# Shaping a nanobody interface against a DUF3791 protein

The target is a DUF3791 domain-containing protein from the Terrabacteria group.

Target sequence: MVGNKQEVFDKDKLDFAIFCIENVAKKLNQNPRDTYDALTKKSNILMSYIIPSYDVLHTQGKEYITNDIISFMREKCVKV

Starting nanobody sequence: QVQLVESGGGLVQAGGSLRLSCVVSGSVSNILSMGWYRQAPGKQRELVAAISDFGFTFYVDSVKGRFTISKDNAKKTVYLQMNSLKPEDTADYFCNLRLRGRGGEDVWGQGTQVTVSS

Backbone model:
């Protein structure tokens, strides 16, 4: 039994995190620094959800990913 | 016309510290992130640490807690403080600038060698 599991490179995780922050900020009409603060200081969503979910989320479209994160922010009562 | 000039590499004993600097020269306006990569002999270039224009910092697991990336926007300089250095950190270290835009664009420095002796 031979599996082709590709290891997620750290560059891909970096790029994904930046992509998510920039697109959420754009959707919410916010400065990316404010969105970064909301995802890291006012919640733990970046480190506990976005980055660990790379394998699942990165295969989805931009709008799905962006709306999913915003929905999670609202569930965690982060002001959006 | 954007250039990256690294400095701060050298020879150090295990457990020691080095601080790398990377100065961005020229006119640049669409910076997405800056970072440090390294390449050991016979290995592929790998990310070490990065910092976005909005302050997000990222570290690979092997350097977390030992390396710190920072920037000085006024000097257009990014730094890598490397503490508790190990022989496994021996590599050529490259500064990277990632630009916003279609497809993304990378600018690379020429590298600075870090050698950690046991």

All structures and binding outcomes here are computed predictions, and none has been tested by experiment.

## The CDR2 aromatics and the charges around target E22

The first variant swaps F to Y at position 56 of the binder (numbered sequentially along the chain), and it is predicted to bind less strongly than the starting design, which serves as the baseline. Binder F56, in CDR2, lies against target L14, A17, I18, Y36 and L46. Tyrosine brings a hydroxyl to this largely nonpolar patch, where it may be costly to bury in the starting arrangement. The variant cannot be placed reliably on the target, and F56 stays.

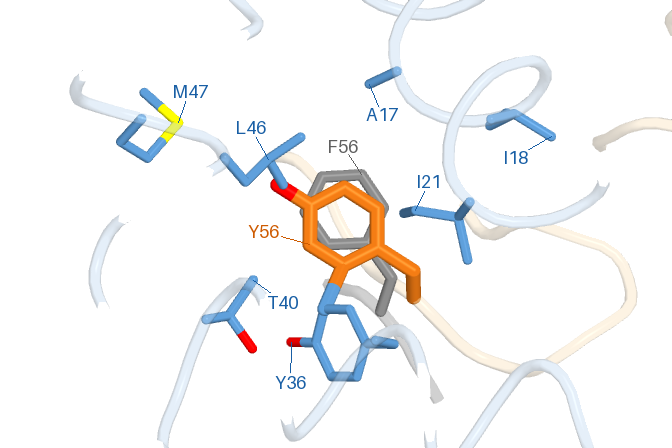
F to Y at binder position 56 near target A17, I18, Y36 and L46, with the old side chain gray, the new one orange and target residues blue. Dashes in these pictures mark polar contacts in a single prediction; only those that persist from model to model count as bonds in the text.

With R to K at position 100, in CDR3, the modelled binder holds far less tightly than the baseline. Binder R100 forms a salt bridge with target E22, whereas the lysine variant has no dependable placement. Lysine keeps the charge, so the starting interface may need the longer reach and broader hydrogen-bonding head of arginine.

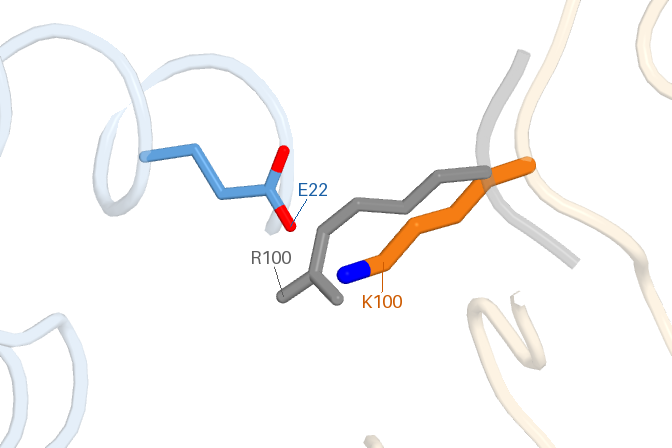
R to K at binder position 100, beside target E22.

Swapping D to E at position 53 and F to Y at position 58 leaves the predicted hold on the target much looser. In the baseline CDR2, D53 makes a backbone hydrogen bond to target R33, and F58 rests on target D10, K13 and L14. One swap lengthens an acid and the other adds a hydroxyl, but with no trustworthy bound structure, this variant alone cannot separate their effects.

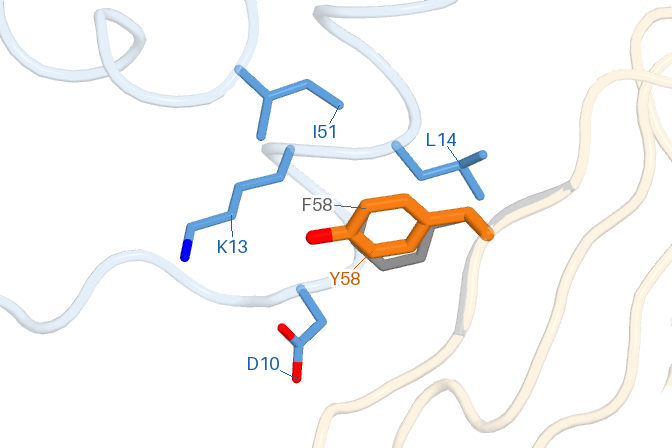
F to Y at binder position 58 near target D10, K13 and L14, with the variant laid onto the earlier design's pose.

After S to P at position 33 and D to N at position 53, the computed affinity is far lower. Binder S33, in CDR1, only grazes target I18, while binder D53 sits near the like charge of target E22. Asparagine should relieve that repulsion, yet no clear binding mode emerges. Proline may distort CDR1, or the aspartate may have a role that asparagine cannot fill.

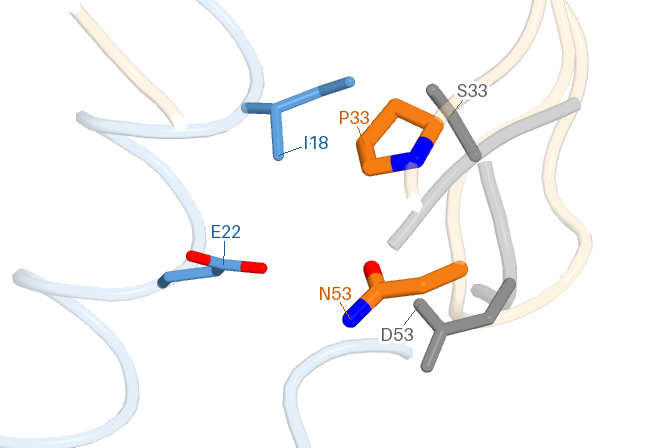
S to P at binder position 33 and D to N at position 53, with target I18 and E22.

For D to T at position 53 alone, the predicted result is a loss relative to the baseline. Threonine also removes the charge near target E22, and again the complex is poorly defined. Aspartate perhaps supports the loop shape behind the backbone hydrogen bond to target R33, a benefit that could outweigh the repulsion.

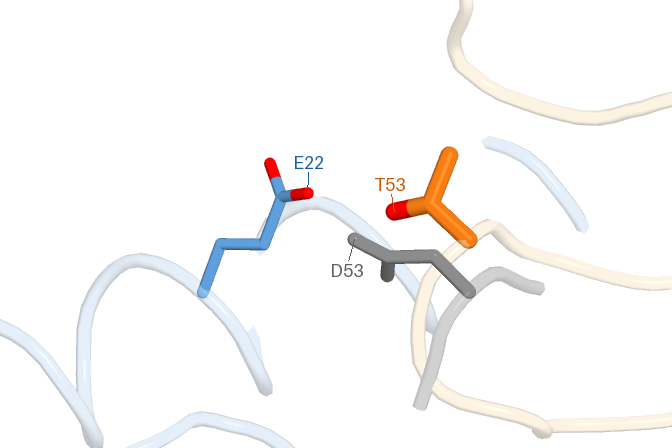
D to T at binder position 53, beside target E22.

## The loops around target I18 and Y36

The variant with S to D at position 33 and F to W at position 56 is expected to bind far less strongly than the baseline, still the starting design. It puts a charge where serine brushes the nonpolar target I18, and a larger ring where phenylalanine meets target L14, A17 and L46. Either could be disruptive, and the new contacts are too uncertain to say which.

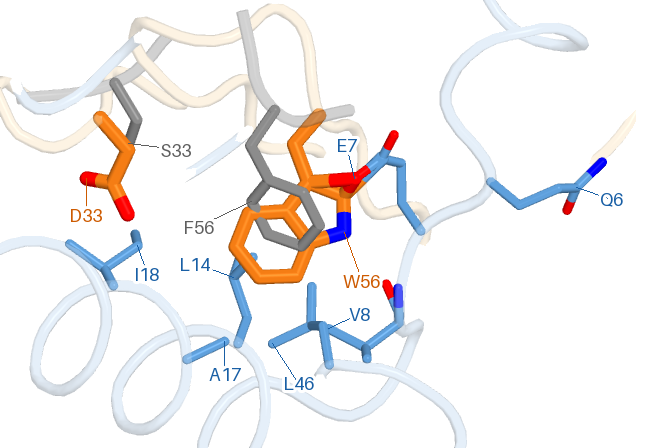
S to D at binder position 33 and F to W at position 56, with target residues including L14, A17, I18 and L46.

Carrying S to I at position 52 and R to Y at position 98, the nanobody is predicted to bind less tightly. In the baseline, binder S52 lies against target I18, and binder R98 forms a salt bridge with target D15 despite the nearby positive charge of target K11. The variant finds no convincing fit. Crowding in CDR2 and loss of the CDR3 charge pair are both plausible causes.

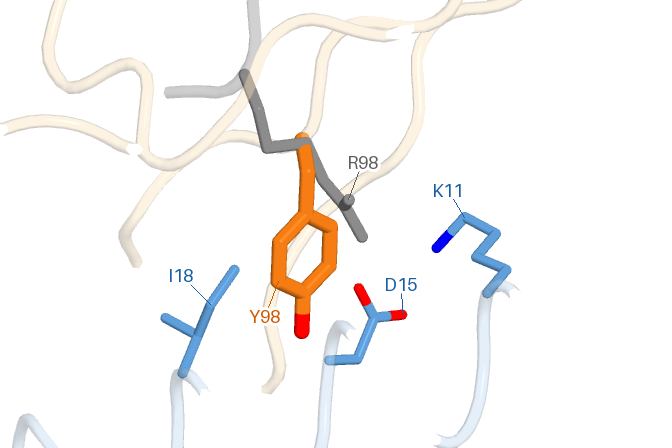
R to Y at binder position 98, with target K11, D15 and I18.

A swap of G to I at position 55 leaves the modelled hold about as it was. The CDR2 glycine scarcely reaches target Y36, while the isoleucine makes a backbone hydrogen bond to target R33 as the binder shifts. Binder L32 gains contact with target D15, binder L47 meets target F9, and binder T57 forms a backbone hydrogen bond to target Y36. However, binder F54 leaves target I18, I21 and Y36. The changes appear to cancel, and the swap is not kept.

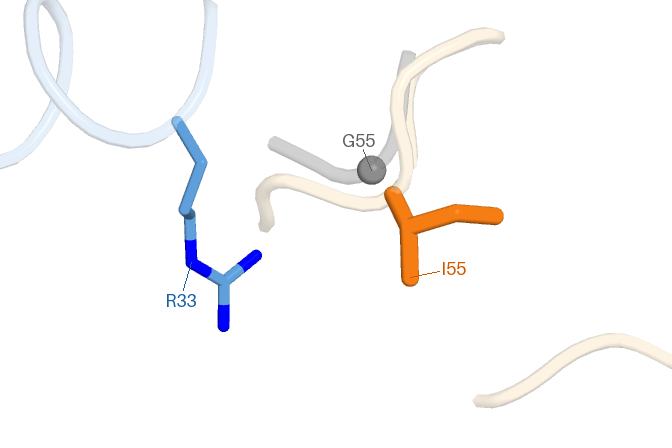
G to I at binder position 55 beside target R33, with the old binder laid onto the new pose.

After D to E at position 53 by itself, the predicted affinity is lower. Glutamate keeps the negative charge near target E22 and adds length, which may suit the loop poorly, though no reliable structure shows how. The loss is smaller than when F to Y at position 58 accompanies it, suggesting that the tyrosine adds its own cost in that pair.

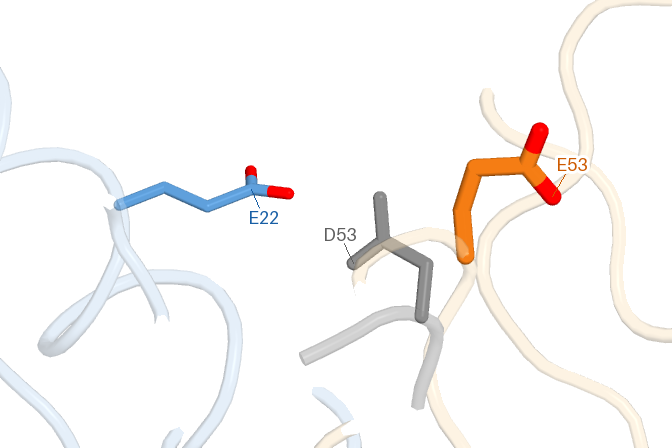
D to E at binder position 53, beside target E22.

Combining T to V at position 57 with R to T at position 100 gives a large loss in computed binding. Binder T57 has only a glancing contact with target Y36, and threonine at position 100 cannot reproduce the salt bridge to target E22. Losing arginine is a reasonable suspect, given the lysine result, but the bound arrangement is unresolved and valine may contribute.

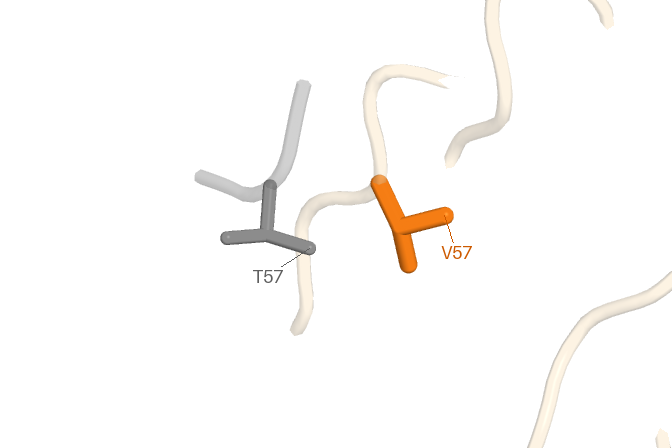
T to V at binder position 57, with no target residue close enough to be drawn.

## CDR1, CDR2 and the target helix bearing D15

The variant with L to Y at position 32 and T to P at position 57 is predicted to bind more strongly than the baseline. Binder L32 simply rests on target I18. Y32 keeps that contact, adds packing against target D15, and hydrogen bonds to the backbone of target D15 and F19. In CDR2, P57 now lies against target Y36 and makes a backbone hydrogen bond to it.

The binder also shifts. Its L47 and F58 reach target F9 and its F56 reaches target P32, while its F54 parts from target I18, I21 and Y36. Tyrosine may anchor one loop while proline stiffens the other, but neither can take sole credit. Both swaps enter the baseline.

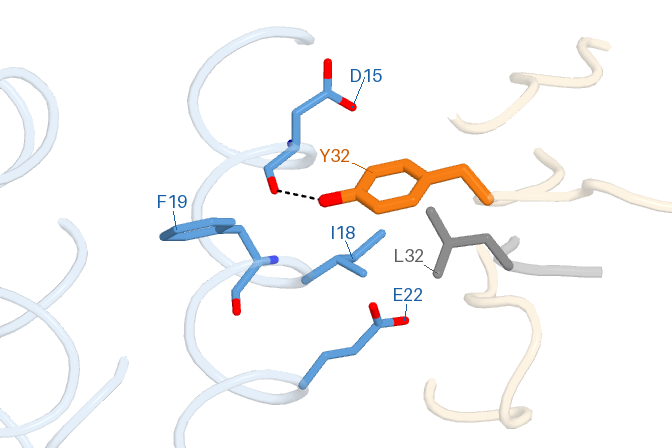
L to Y at binder position 32, with target D15, I18, F19 and E22.

With S to Y at position 33, the modelled nanobody binds more tightly than this new baseline. Where serine hardly reaches target I18, tyrosine spans target L14, D15 and I18 and hydrogen bonds to D15. The ring seems to fill unused space along the helix while offering the acid a polar partner. This swap is carried forward.

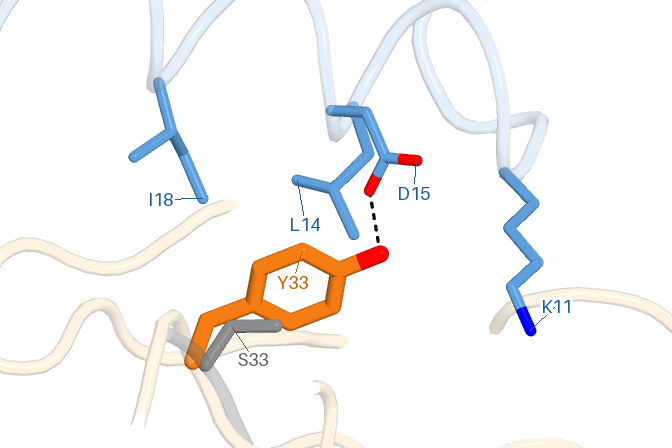
S to Y at binder position 33, with target K11, L14, D15 and I18.

Swapping F to Y at position 56 together with R to G at position 100 leaves the predicted hold essentially unchanged. Binder F56 by now contacts target I18, I21, P32, R33 and Y36. Tyrosine keeps I21, P32 and Y36 and hydrogen bonds to target E22, which loses its salt bridge to binder position 100. Binder R102 moves against target D15 and F19 and bonds to the backbone of target H58, while binder Y33 lets go of D15.

These new contacts may offset the lost ones, so the earlier penalties at positions 56 and 100 appear to depend on context. Neither swap is kept.

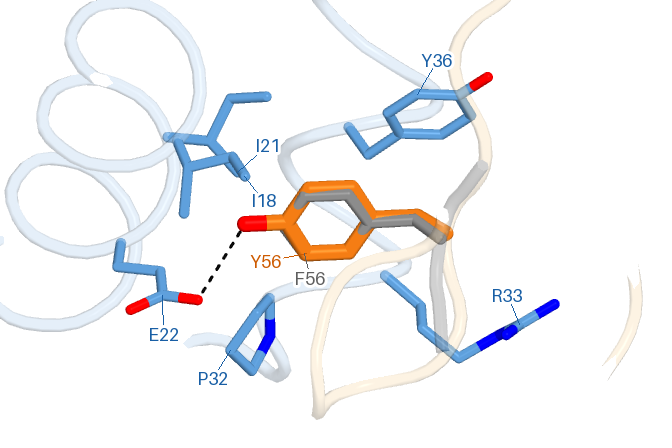
F to Y at binder position 56, with target I18, I21, E22, P32, R33 and Y36.

After Y to I at position 33 and G to P at position 55, the expected affinity is far lower. Isoleucine cannot supply the tyrosine's hydrogen bond to target D15, and proline restricts the backbone where a flexible glycine skims target R33. Either could explain why the variant has no well-defined place on the target.

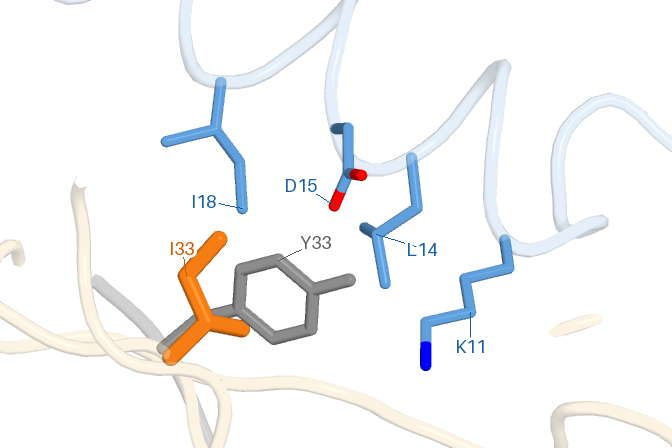
Y to I at binder position 33 near target K11, L14, D15 and I18, with the variant laid onto the earlier design's pose.

For F to A at position 56, the predicted result is a gain over the baseline. The ring's contacts with target I18, I21, P32 and R33 disappear, and alanine touches only target Y36. Binder F54 regains target I21, while binder F58 loses target A17. The contacts alone do not explain the gain, although a small residue may let the flanking rings settle better in the shifted arrangement. A56 joins the baseline.

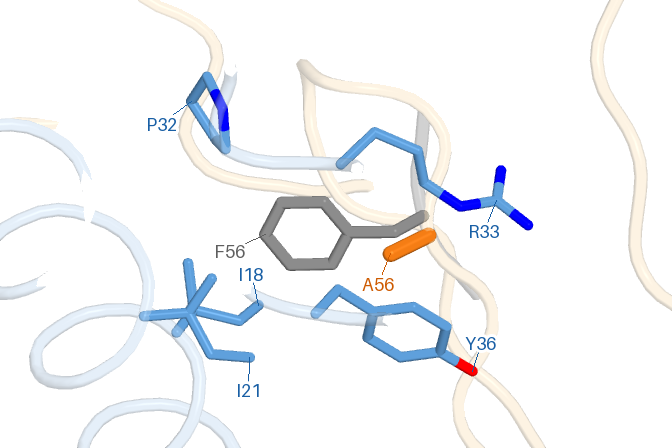
F to A at binder position 56, with target I18, I21, P32, R33 and Y36.

## The partners of target K11, D15 and Y36

The variant with P to T at position 57 and R to Y at position 98 is computed to bind far less strongly than the baseline. Threonine gives up the proline's packing and backbone hydrogen bond with target Y36. Binder Y98 touches target D15 but cannot form the arginine's salt bridge.

Elsewhere, binder Y32 loses its bonds to the target backbone, and binder Y33 no longer rests on D15. New contacts from binder Y32, Y33 and F54 to target E22, K11 and Y36, respectively, apparently fail to compensate. The loss cannot be assigned to either swap alone.

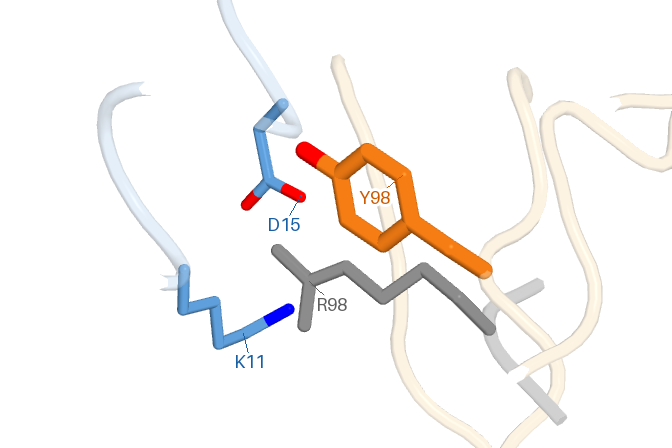
R to Y at binder position 98, with target K11 and D15.

With Y to M at position 32 and G to Y at position 55, the nanobody is predicted to bind much less tightly. Methionine has no hydroxyl to offer the backbone of target D15 and F19. Binder G55 now makes a backbone hydrogen bond to target R33, and a bulky ring could disturb it. No credible complex distinguishes these explanations, though the earlier tolerance of isoleucine suggests that glycine is not always required.

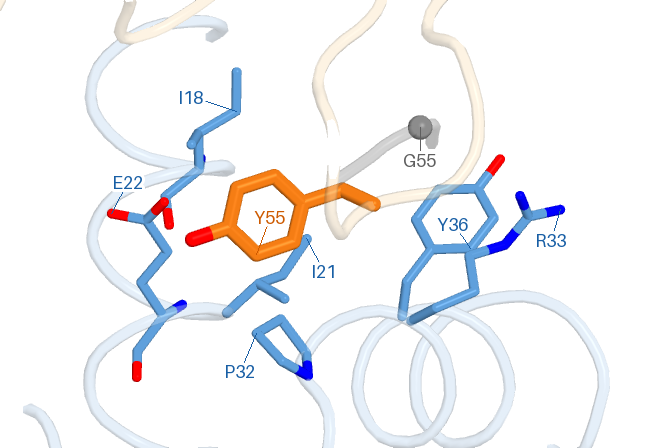
G to Y at binder position 55 near target I21, E22, P32, R33 and Y36, with the variant laid onto the earlier design's pose.

Swapping Y to R at position 33 and R to I at position 98 leaves the modelled hold far looser. The binder's new R33 keeps contact with target L14 and I18 and forms a salt bridge with target D15. Binder I98, however, has no lasting contact where arginine engages target K11 and D15, and binder L47 loses target D10. Moving the salt bridge to CDR1 seems a poor substitute for having tyrosine and arginine share D15. The baseline stands.

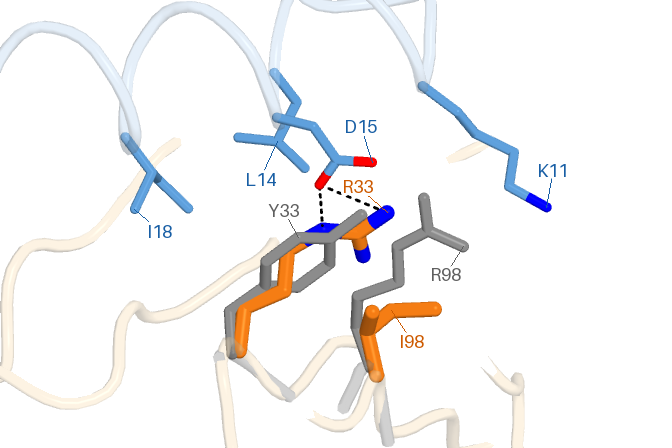
Y to R at binder position 33 and R to I at position 98, with target K11, L14, D15 and I18.

## The whole interface

The best design carries L to Y at position 32, S to Y at position 33, F to A at position 56 and T to P at position 57. Its interface is modelled with confidence, and it is predicted to bind far better than the starting nanobody.

Final sequence: QVQLVESGGGLVQAGGSLRLSCVVSGSVSNIYYMGWYRQAPGKQRELVAAISDFGAPFYVDSVKGRFTISKDNAKKTVYLQMNSLKPEDTADYFCNLRLRGRGGEDVWGQGTQVTVSS

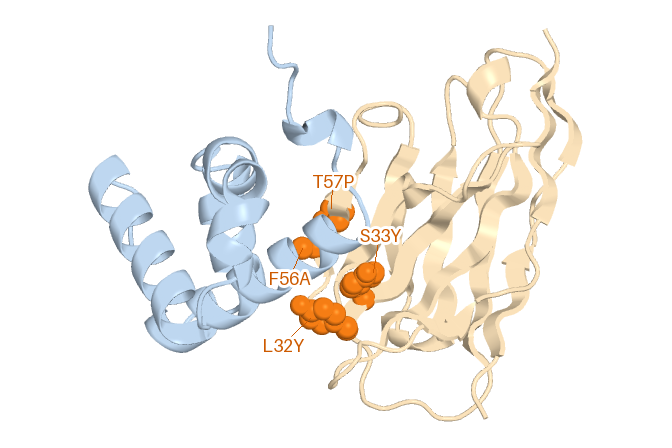
The final complex, with the target pale blue, the binder pale orange and the side chains that differ from the start as orange spheres.

The predictions favor a binder that covers the nonpolar face formed by target L14, I18 and I21 and pairs with the polar groups beside it. In CDR1, this means tyrosines at positions 32 and 33, which combine packing with hydrogen bonds around target D15. In CDR2, it means phenylalanines at 54 and 58, with a small residue at 56 and proline at 57 against target Y36. Alanine at 56 is tested only with the other retained swaps present. Binder L47, A50 and S52 complete the cover over target F9, L14 and I18.

In CDR3, the predictions favor keeping arginines at 98 and 100 opposite target D15 and E22. The evidence for R98 comes only from paired swaps, and R100 can be spared when other contacts appear to compensate. They also argue against replacing binder D53 merely because it lies near another acid, enlarging the ring at 56 or 58 in the starting arrangement, or making paired swaps that sacrifice the CDR1 tyrosines or P57.